Side-chain replacements in an antibody Fv against a polymerase nucleotidyl transferase domain

The target is a polymerase nucleotidyl transferase domain-containing protein from Alphaproteobacteria. The surface covered by the starting Fv centred on a helix and the loop leading into it, where aliphatic side chains lay beside aspartates. All structures and binding changes described here were computed, not measured.

Target sequence: MTSRLAPVLDELRRAAPDLQRRGIVHAGVFGSVARGDERPDSDIDIVIEYDVERIGDILDLVTVADAIGGMVRRRLPGSRVDVADACMLRPPVRAAVQRDAVYAF

Starting Fv: VH: QVQLQQSGPELVKPGVSVKISCKASGYSYRFESMYWVKQRPGQGLEWIGWIITYKGKTKYNEKFKGKATLTADTSSSTASMQLSSLTSEDSAVYFCARLDSLGIFYWGQGTSVTVSS VL: DIVLTQSPASLAVSLGQRATISCRASESVTKDDSIFMNWYQQKPGQPPKLLIYRVSNLASGIPARFSGSGSRTDFTLTINPVEADDVATYYCQQLTSSSVTFGSGTKLEIK

Computed backbone of the complex, before any changes:
Amino acid sequence: MTSRLAPVLDELRRAAPDLQRRGIVHAGVFGSVARGDERPDSDIDIVIEYDVERIGDILDLVTVADAIGGMVRRRLPGSRVDVADACMLRPPVRAAVQRDAVYAF
Amino acid sequence: QVQLQQSGPELVKPGVSVKISCKASGYSYRFESMYWVKQRPGQGLEWIGWIITYKGKTKYNEKFKGKATLTADTSSSTASMQLSSLTSEDSAVYFCARLDSLGIFYWGQGTSVTVSS
Amino acid sequence: DIVLTQSPASLAVSLGQRATISCRASESVTKDDSIFMNWYQQKPGQPPKLLIYRVSNLASGIPARFSGSGSRTDFTLTINPVEADDVATYYCQQLTSSSVTFGSGTKLEIK
């Protein structure tokens, strides 16, 4: 049972107006949680896309990633959350995101 | 994994300019900040400026405005710093450092610049 | 400009003991409820090596005997226990959108 996908998507959707104001265009879940084959100790893998024109500097992205991790951990205590920049994905990971990602927005 | 390779040491005369390069491997230059730092012998670390490599947007420490010029070439994954009108006070090791979206710096090995008459 | 004042300027500690290095910021170093205070170790001829990022996070490959703490304007690096390999200069560093500053450094020696 892959119950962690829906709670994470709910949190991202609830936060979408704030994340979009901070320059995030798309946010989704990928990896094992998105596929439905996660183990209890699997990371929750989140991918973000942002509008470079709305980002002031790299620190803006760091604080957004912290906020996403924090909101997910408040909903799912003890979770390990990994927030990935869609522009910095290695080819195997990029293919996995393209294949498996489930976007909240 | 990010690796930063800086150009080799420079021995130059006062009044000329020098260009230091910093080549990155293992990541994309879409939206990243490359920082430049000066360290004179036996002294601490001093920030020169940063560049958002994708956009070419820069920010300089006031002390280095007019001294340093930061550029980036995304096709070659290379950031560069030009130091102009060199004096003995410019003799130092210069580091490039990439700040990633997790807030972690990756440092180059340093480039020694020696200005002597 | 945020000034970082490190103390002490130099420190001699016996092997196996605790070393404590202080960094005080002239004003709060907070961005969007995050604090970007980092600690570095530097040995002669080498680039700075990241030990601690964002106040208290241990960098990859750094032994757990290094730790960081602090808030607002007062930050601390702790090395416990001190080992021979820890002889180096240590720097704190803050980040904001408008500036990057480093502390003046603390030289650690074994007595």

Binder residues are marked VH or VL, and unmarked residues belong to the target. Numbering is sequential along each chain, without an antibody scheme. Each mutant was built on, and compared with, the best design so far.

Mutant 1 carried VH p.Arg30Ile + VH p.Lys57Thr + VL p.Lys31Tyr. VH Arg30 had no steady contact, VH Lys57 grazed Gly56, and VL Lys31, in CDR-L1, lay against Leu59 and formed a salt bridge with Asp60. Together, the replacements severely compromised predicted affinity. No reliable pose emerged. Losing the charge opposite Asp60 was a plausible cause, although it was not isolated.

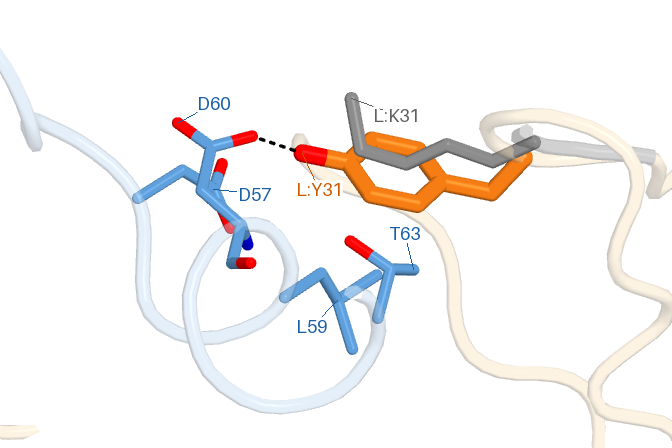
VL p.Lys31Tyr is shown with Asp57, Leu59, Asp60 and Thr63, with the old side chain gray, the new one orange and target residues blue. Only one of the repeated predictions is pictured each time, with dashes for its possible hydrogen bonds; a bond that most other predictions lack is treated as absent in the text.

Mutant 2 combined VH p.Gly103Ala + VL p.Lys31Ala + VL p.Ser34Gly. VH Gly103 brushed Val62, VL Lys31 paired with Asp60, and VL Ser34 hydrogen-bonded to Asp66. The set appeared detrimental to predicted binding, and the starting design stayed. The pose was again uncertain, but stripping away the partners of both aspartates may have been responsible.

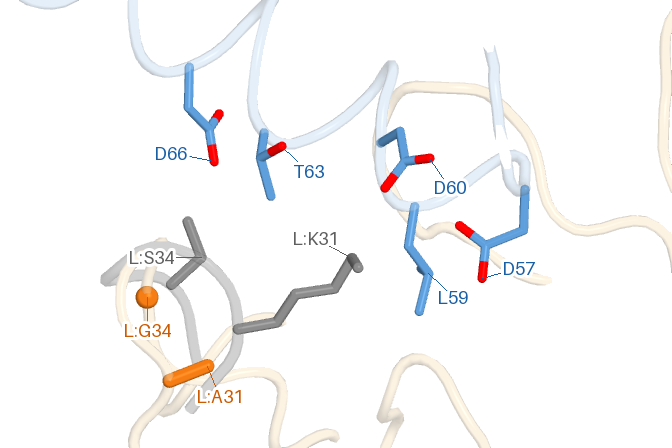
VL p.Lys31Ala + VL p.Ser34Gly are overlaid on the earlier pose near Asp57, Leu59, Asp60, Thr63 and Asp66.

Mutant 3 introduced VH p.Tyr35Ile + VL p.Ser34Tyr + VL p.Ser99Glu. VH Tyr35 skimmed Ile58, VL Ser34 bonded to Asp66, and VL Ser99 had no lasting contact. Predicted binding improved, and all three were carried forward. VL Tyr34 kept the hydrogen bond and also packed against Thr63 and Asp66, while the other two positions stayed peripheral. Elsewhere, VH Tyr29 gained contact with Phe30 and a backbone hydrogen bond with Asp85. Adding a ring while keeping a hydroxyl may have helped, though the credit belonged to the trio.

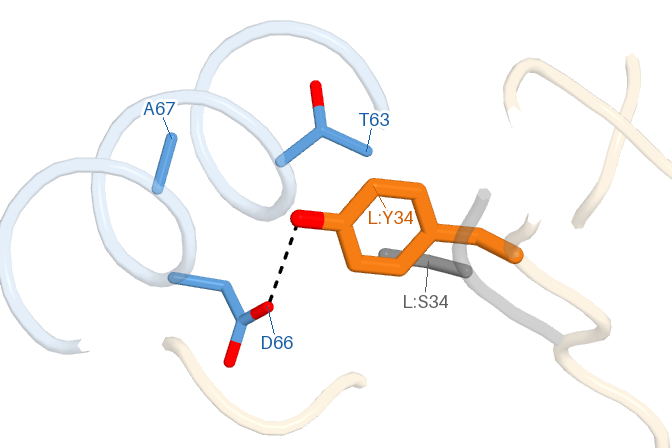
VL p.Ser34Tyr is shown with Thr63, Asp66 and Ala67.

Mutant 4 was VH p.Tyr27Arg, at a CDR-H1 position that rested on Arg90 and Val93. Modelled affinity was essentially conserved, and the replacement was not adopted. The new arginine only grazed Arg90, suggesting that the ring's packing here contributed little.

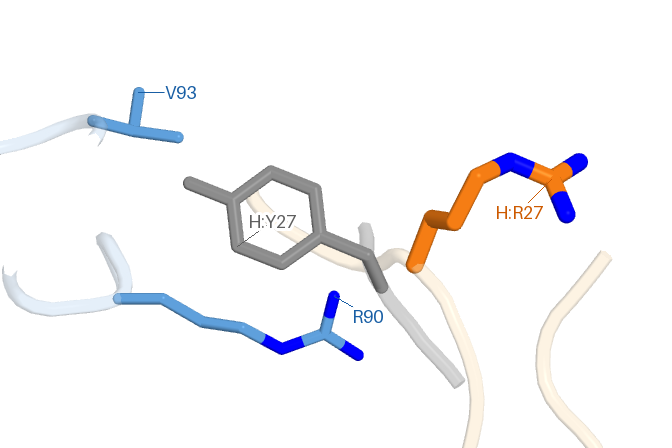
VH p.Tyr27Arg is shown with Arg90 and Val93.

Mutant 5 was VL p.Leu95Tyr, in CDR-L3, where the leucine lightly touched Leu59. It appeared inconsequential for predicted binding and was set aside. The tyrosine packed on Leu59, but VH Ile52 lost Leu61, so gain and loss may have cancelled.

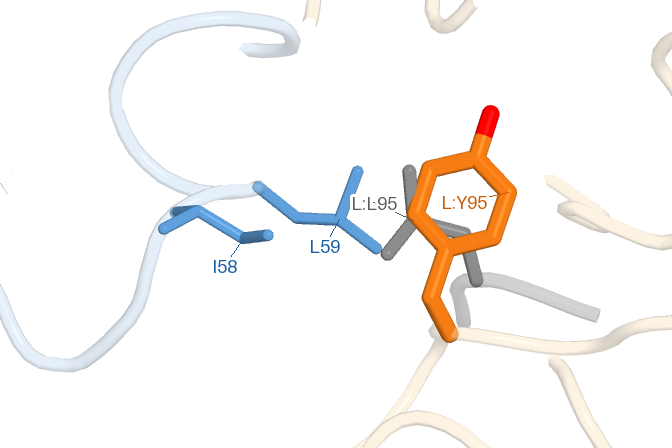
VL p.Leu95Tyr is shown with Ile58 and Leu59.

Mutant 6 joined VH p.Ser101Gly + VL p.Lys31Arg. VH Ser101, in CDR-H3, brushed Val62 and Ala65, while VL Lys31 now bridged Asp57 and Asp60 and lay on Leu59. Predicted binding improved greatly, and both were kept. VL Arg31 made the same contacts, VH Gly101 grazed only Val62, and neighbouring VH Leu102 settled onto Val62, Thr63 and Asp66. Glycine may have let the loop fit the helix, and arginine's broad guanidinium group may have suited the paired carboxylates. Their shares could not be separated.

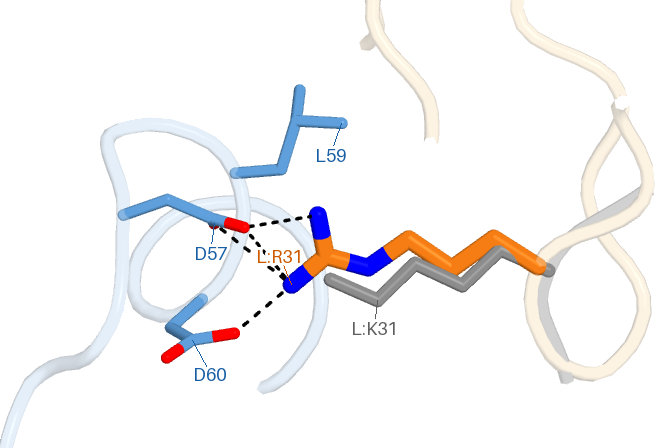
VL p.Lys31Arg is shown with Asp57, Leu59 and Asp60.

Mutant 7 was VH p.Leu99Phe, replacing a CDR-H3 leucine seated on Ile58 and Val62. Computed affinity was badly compromised. The phenylalanine kept Ile58 but exchanged Val62 for Leu59, and CDR-H2 contacts around Val52 rearranged. A larger, flat ring probably fitted this aliphatic patch poorly.

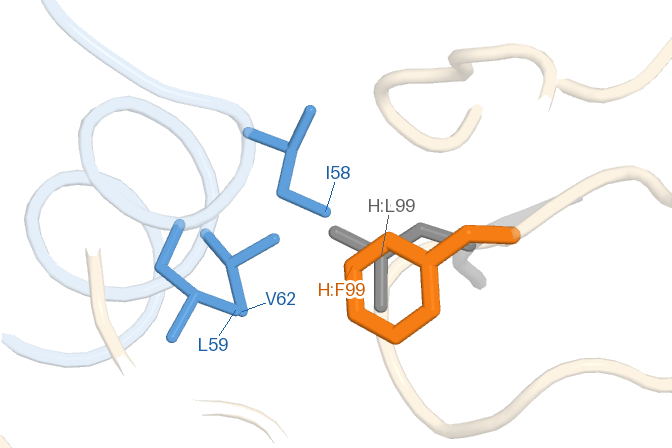
VH p.Leu99Phe is shown with Ile58, Leu59 and Val62.

Mutant 8 carried VH p.Gly103Ala + VL p.Tyr34Ser + VL p.Leu95Gly. VH Gly103 had no steady contact, VL Tyr34 engaged Thr63 and Asp66, and VL Leu95 packed on Leu59. The combination appeared highly detrimental to modelled binding. VH Ala103 stayed clear of the target, VL Ser34 held no contact, and VL Gly95 scarcely reached Leu59. Shrinking two side chains that covered the helix was the likely cost.

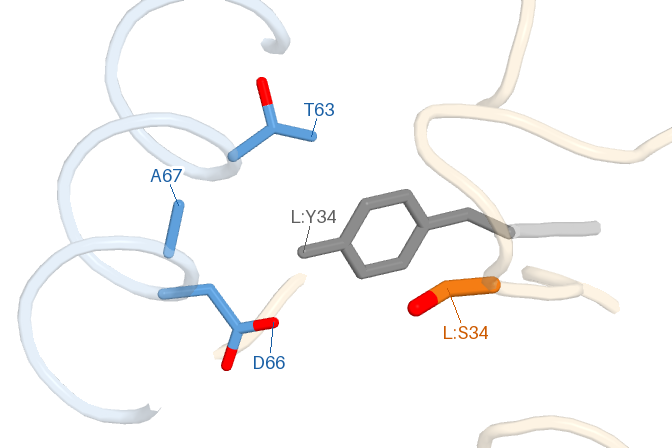
VL p.Tyr34Ser is shown with Thr63, Asp66 and Ala67.

Mutant 9 paired VH p.Trp50Arg + VL p.Tyr34Arg. VH Trp50, in CDR-H2, covered Gly56, Asp57 and Ile58 in the loop, and VL Tyr34 lay over Thr63 and Asp66. Predicted binding declined steeply. No dependable pose was found, so the cause was uncertain. Although both sites had an aspartate nearby, positive charge apparently could not make up for the two lost aromatic surfaces.

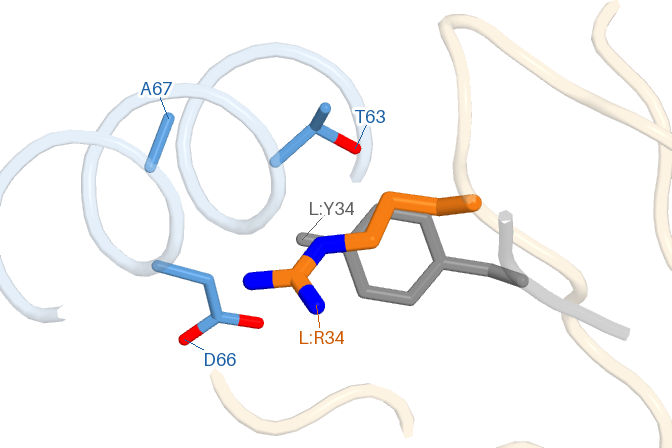
VL p.Tyr34Arg is shown with Thr63, Asp66 and Ala67.

Mutant 10 was VH p.Leu102Pro, at the CDR-H3 residue spanning Val62, Thr63 and Asp66. It gave a greatly compromised predicted affinity. The proline made no stable contact, and VL Tyr34 lost its hold on Asp66. Proline's short reach and constrained backbone probably disturbed this whole corner of the interface.

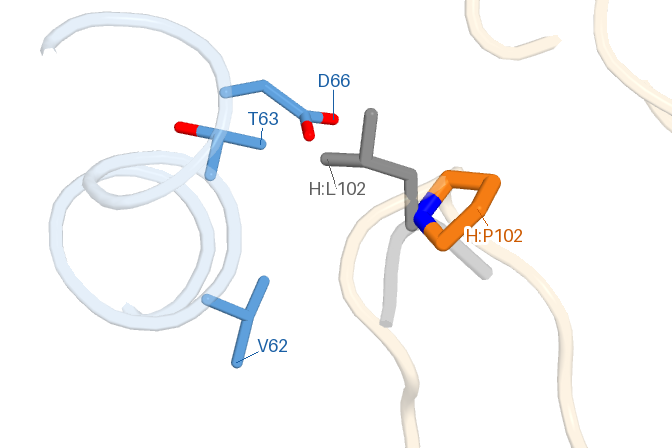
VH p.Leu102Pro is shown with Val62, Thr63 and Asp66.

Mutant 11 was VH p.Arg30Thr, in CDR-H1, where the arginine skimmed Asp82 and Val83. It appeared beneficial to predicted binding and was carried forward. The threonine had no steady contact, but VH Glu32 gained a salt bridge with Arg90, framework VH Thr74 gained a backbone hydrogen bond to Arg90, and VH Tyr54 packed on Val52. The benefit seemed indirect: removing a long, charged side chain may have let its neighbours settle.

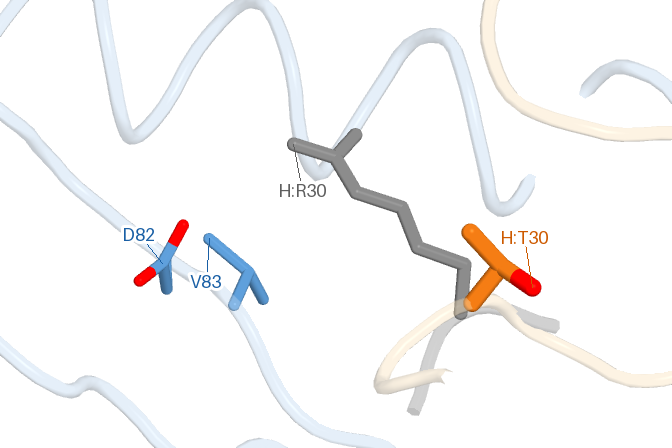
VH p.Arg30Thr is shown with Asp82 and Val83.

Mutant 12 was VH p.Leu99Gln, again at the leucine on Ile58 and Val62. Modelled binding declined sharply. The glutamine retained only Ile58, and VH Trp50 lost Gly56. A polar amide was probably a poor match for this nonpolar patch. As with phenylalanine, the Val62 contact disappeared.

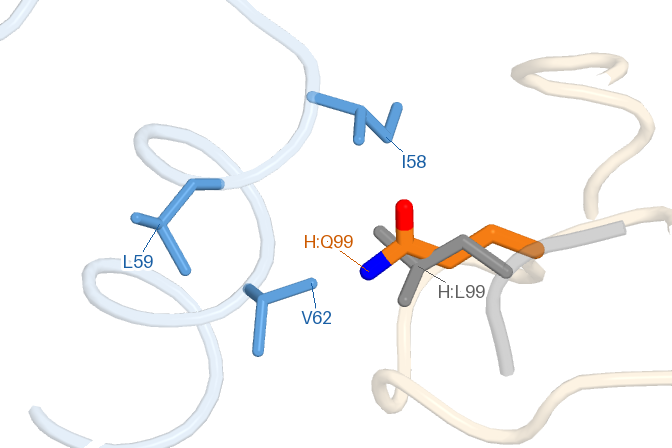
VH p.Leu99Gln is shown with Ile58, Leu59 and Val62.

Mutant 13 restored two starting residues through VH p.Gly101Ser + VL p.Arg31Lys. VH Gly101 grazed Val62, and VL Arg31 engaged Asp57, Asp60 and Leu59. Predicted affinity was heavily compromised. The lysine kept both salt bridges and the serine brushed Val62 and Ala65, but VH Phe31 lost Tyr50, and VL Asp32 approached the like-charged Asp60. This confirmed the pair's value in the model without showing which member mattered more.

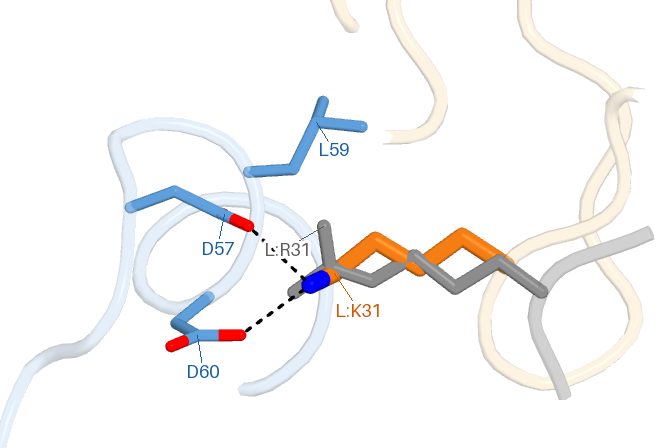
VL p.Arg31Lys is shown with Asp57, Leu59 and Asp60.

Mutant 14 was VH p.Leu102Lys, where the leucine packed against Val62, Thr63 and Asp66. It appeared strongly detrimental to computed binding. The lysine merely grazed Val62 and formed no salt bridge with Asp66. Taken with the proline result, this suggested a need for leucine's nonpolar reach across the helix.

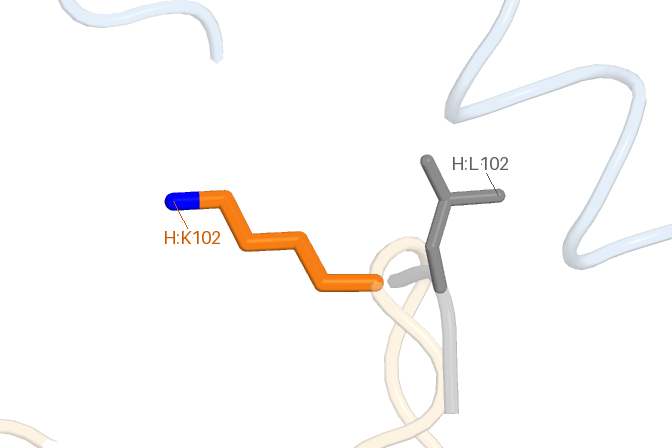
VH p.Leu102Lys is shown with the old binder overlaid on the new pose and no target residue near enough to draw.

Mutant 15 combined VH p.Ile52Leu + VH p.Leu99Val + VL p.Arg31Val. VH Ile52 lightly touched Val52, Ile55, Asp57 and Ile58, VH Leu99 sat on Ile58 and Val62, and VL Arg31 bridged Asp57 and Asp60. Predicted binding fell sharply. The pose shifted, with VH Leu52 brushing only Leu61 and VL Val31 only Thr63, while VH Val99 kept both partners. The lost salt bridges were the leading suspect, but the other replacements could not be cleared.

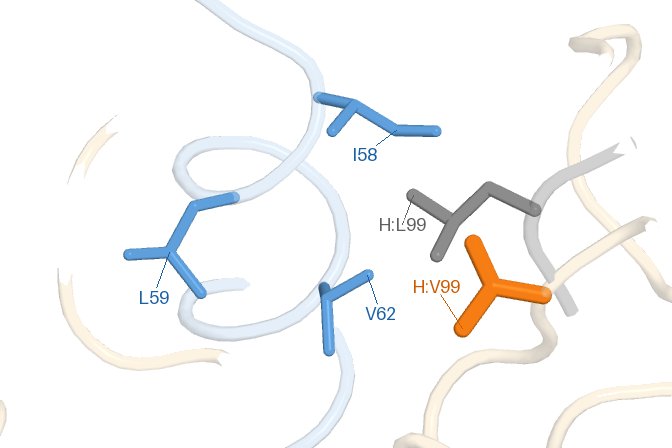
VH p.Leu99Val is shown with Ile58, Leu59 and Val62.

Mutant 16 carried VH p.Gly101Ala + VL p.Arg31Thr + VL p.Tyr34Met. VH Gly101 skimmed Val62, VL Arg31 paired with Asp57 and Asp60, and VL Tyr34 hydrogen-bonded to Asp66. Modelled affinity was severely compromised. VH Ala101 brushed Val62 and Ala65. VL Thr31 still packed on Leu59, and VL Met34 on Thr63 and Asp66, but their salt bridges and hydrogen bond were gone. Despite a new salt bridge between VL Asp32 and Arg22, packing seemed unable to replace those polar contacts.

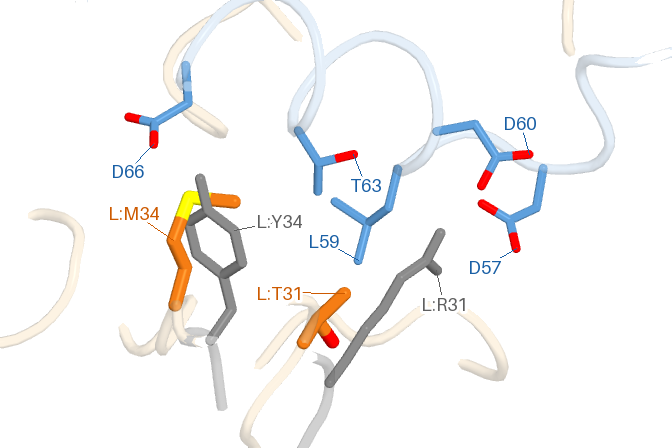
VL p.Arg31Thr + VL p.Tyr34Met are shown with Asp57, Leu59, Asp60, Thr63 and Asp66.

The best design overall was mutant 11, with a confidently modelled interface and far better predicted binding than the start. It carried VH p.Arg30Thr + VH p.Tyr35Ile + VH p.Ser101Gly + VL p.Lys31Arg + VL p.Ser34Tyr + VL p.Ser99Glu.

Final Fv: VH: QVQLQQSGPELVKPGVSVKISCKASGYSYTFESMIWVKQRPGQGLEWIGWIITYKGKTKYNEKFKGKATLTADTSSSTASMQLSSLTSEDSAVYFCARLDGLGIFYWGQGTSVTVSS VL: DIVLTQSPASLAVSLGQRATISCRASESVTRDDYIFMNWYQQKPGQPPKLLIYRVSNLASGIPARFSGSGSRTDFTLTINPVEADDVATYYCQQLTSSEVTFGSGTKLEIK

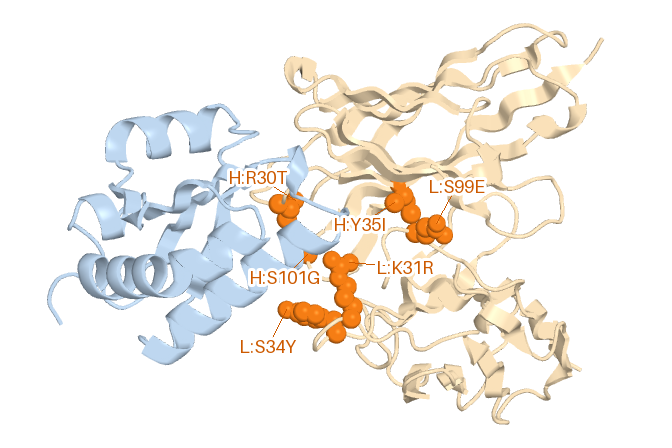
The final complex is shown with the target pale blue, the binder pale orange and side chains differing from the start as orange spheres.

For this target, the predictions favored nonpolar cover of the helix and its preceding loop, with polar partners for the aspartates. Leucines at VH 99, on Ile58 and Val62, and VH 102, across Val62, Thr63 and Asp66, had the clearest support. Evidence from combined replacements favored VL Arg31 opposite Asp57 and Asp60 together with VH Gly101, a ring and hydroxyl at VL 34 for Thr63 and Asp66, and VH Trp50 over the loop. Threonine was preferred to arginine at VH 30, while VH 27 accepted arginine and VL 95 tyrosine. The predictions argued against phenylalanine or glutamine at VH 99, proline or lysine at VH 102, uncharged residues at VL 31, and trading well-packed side chains for positive charges simply because an aspartate lay nearby.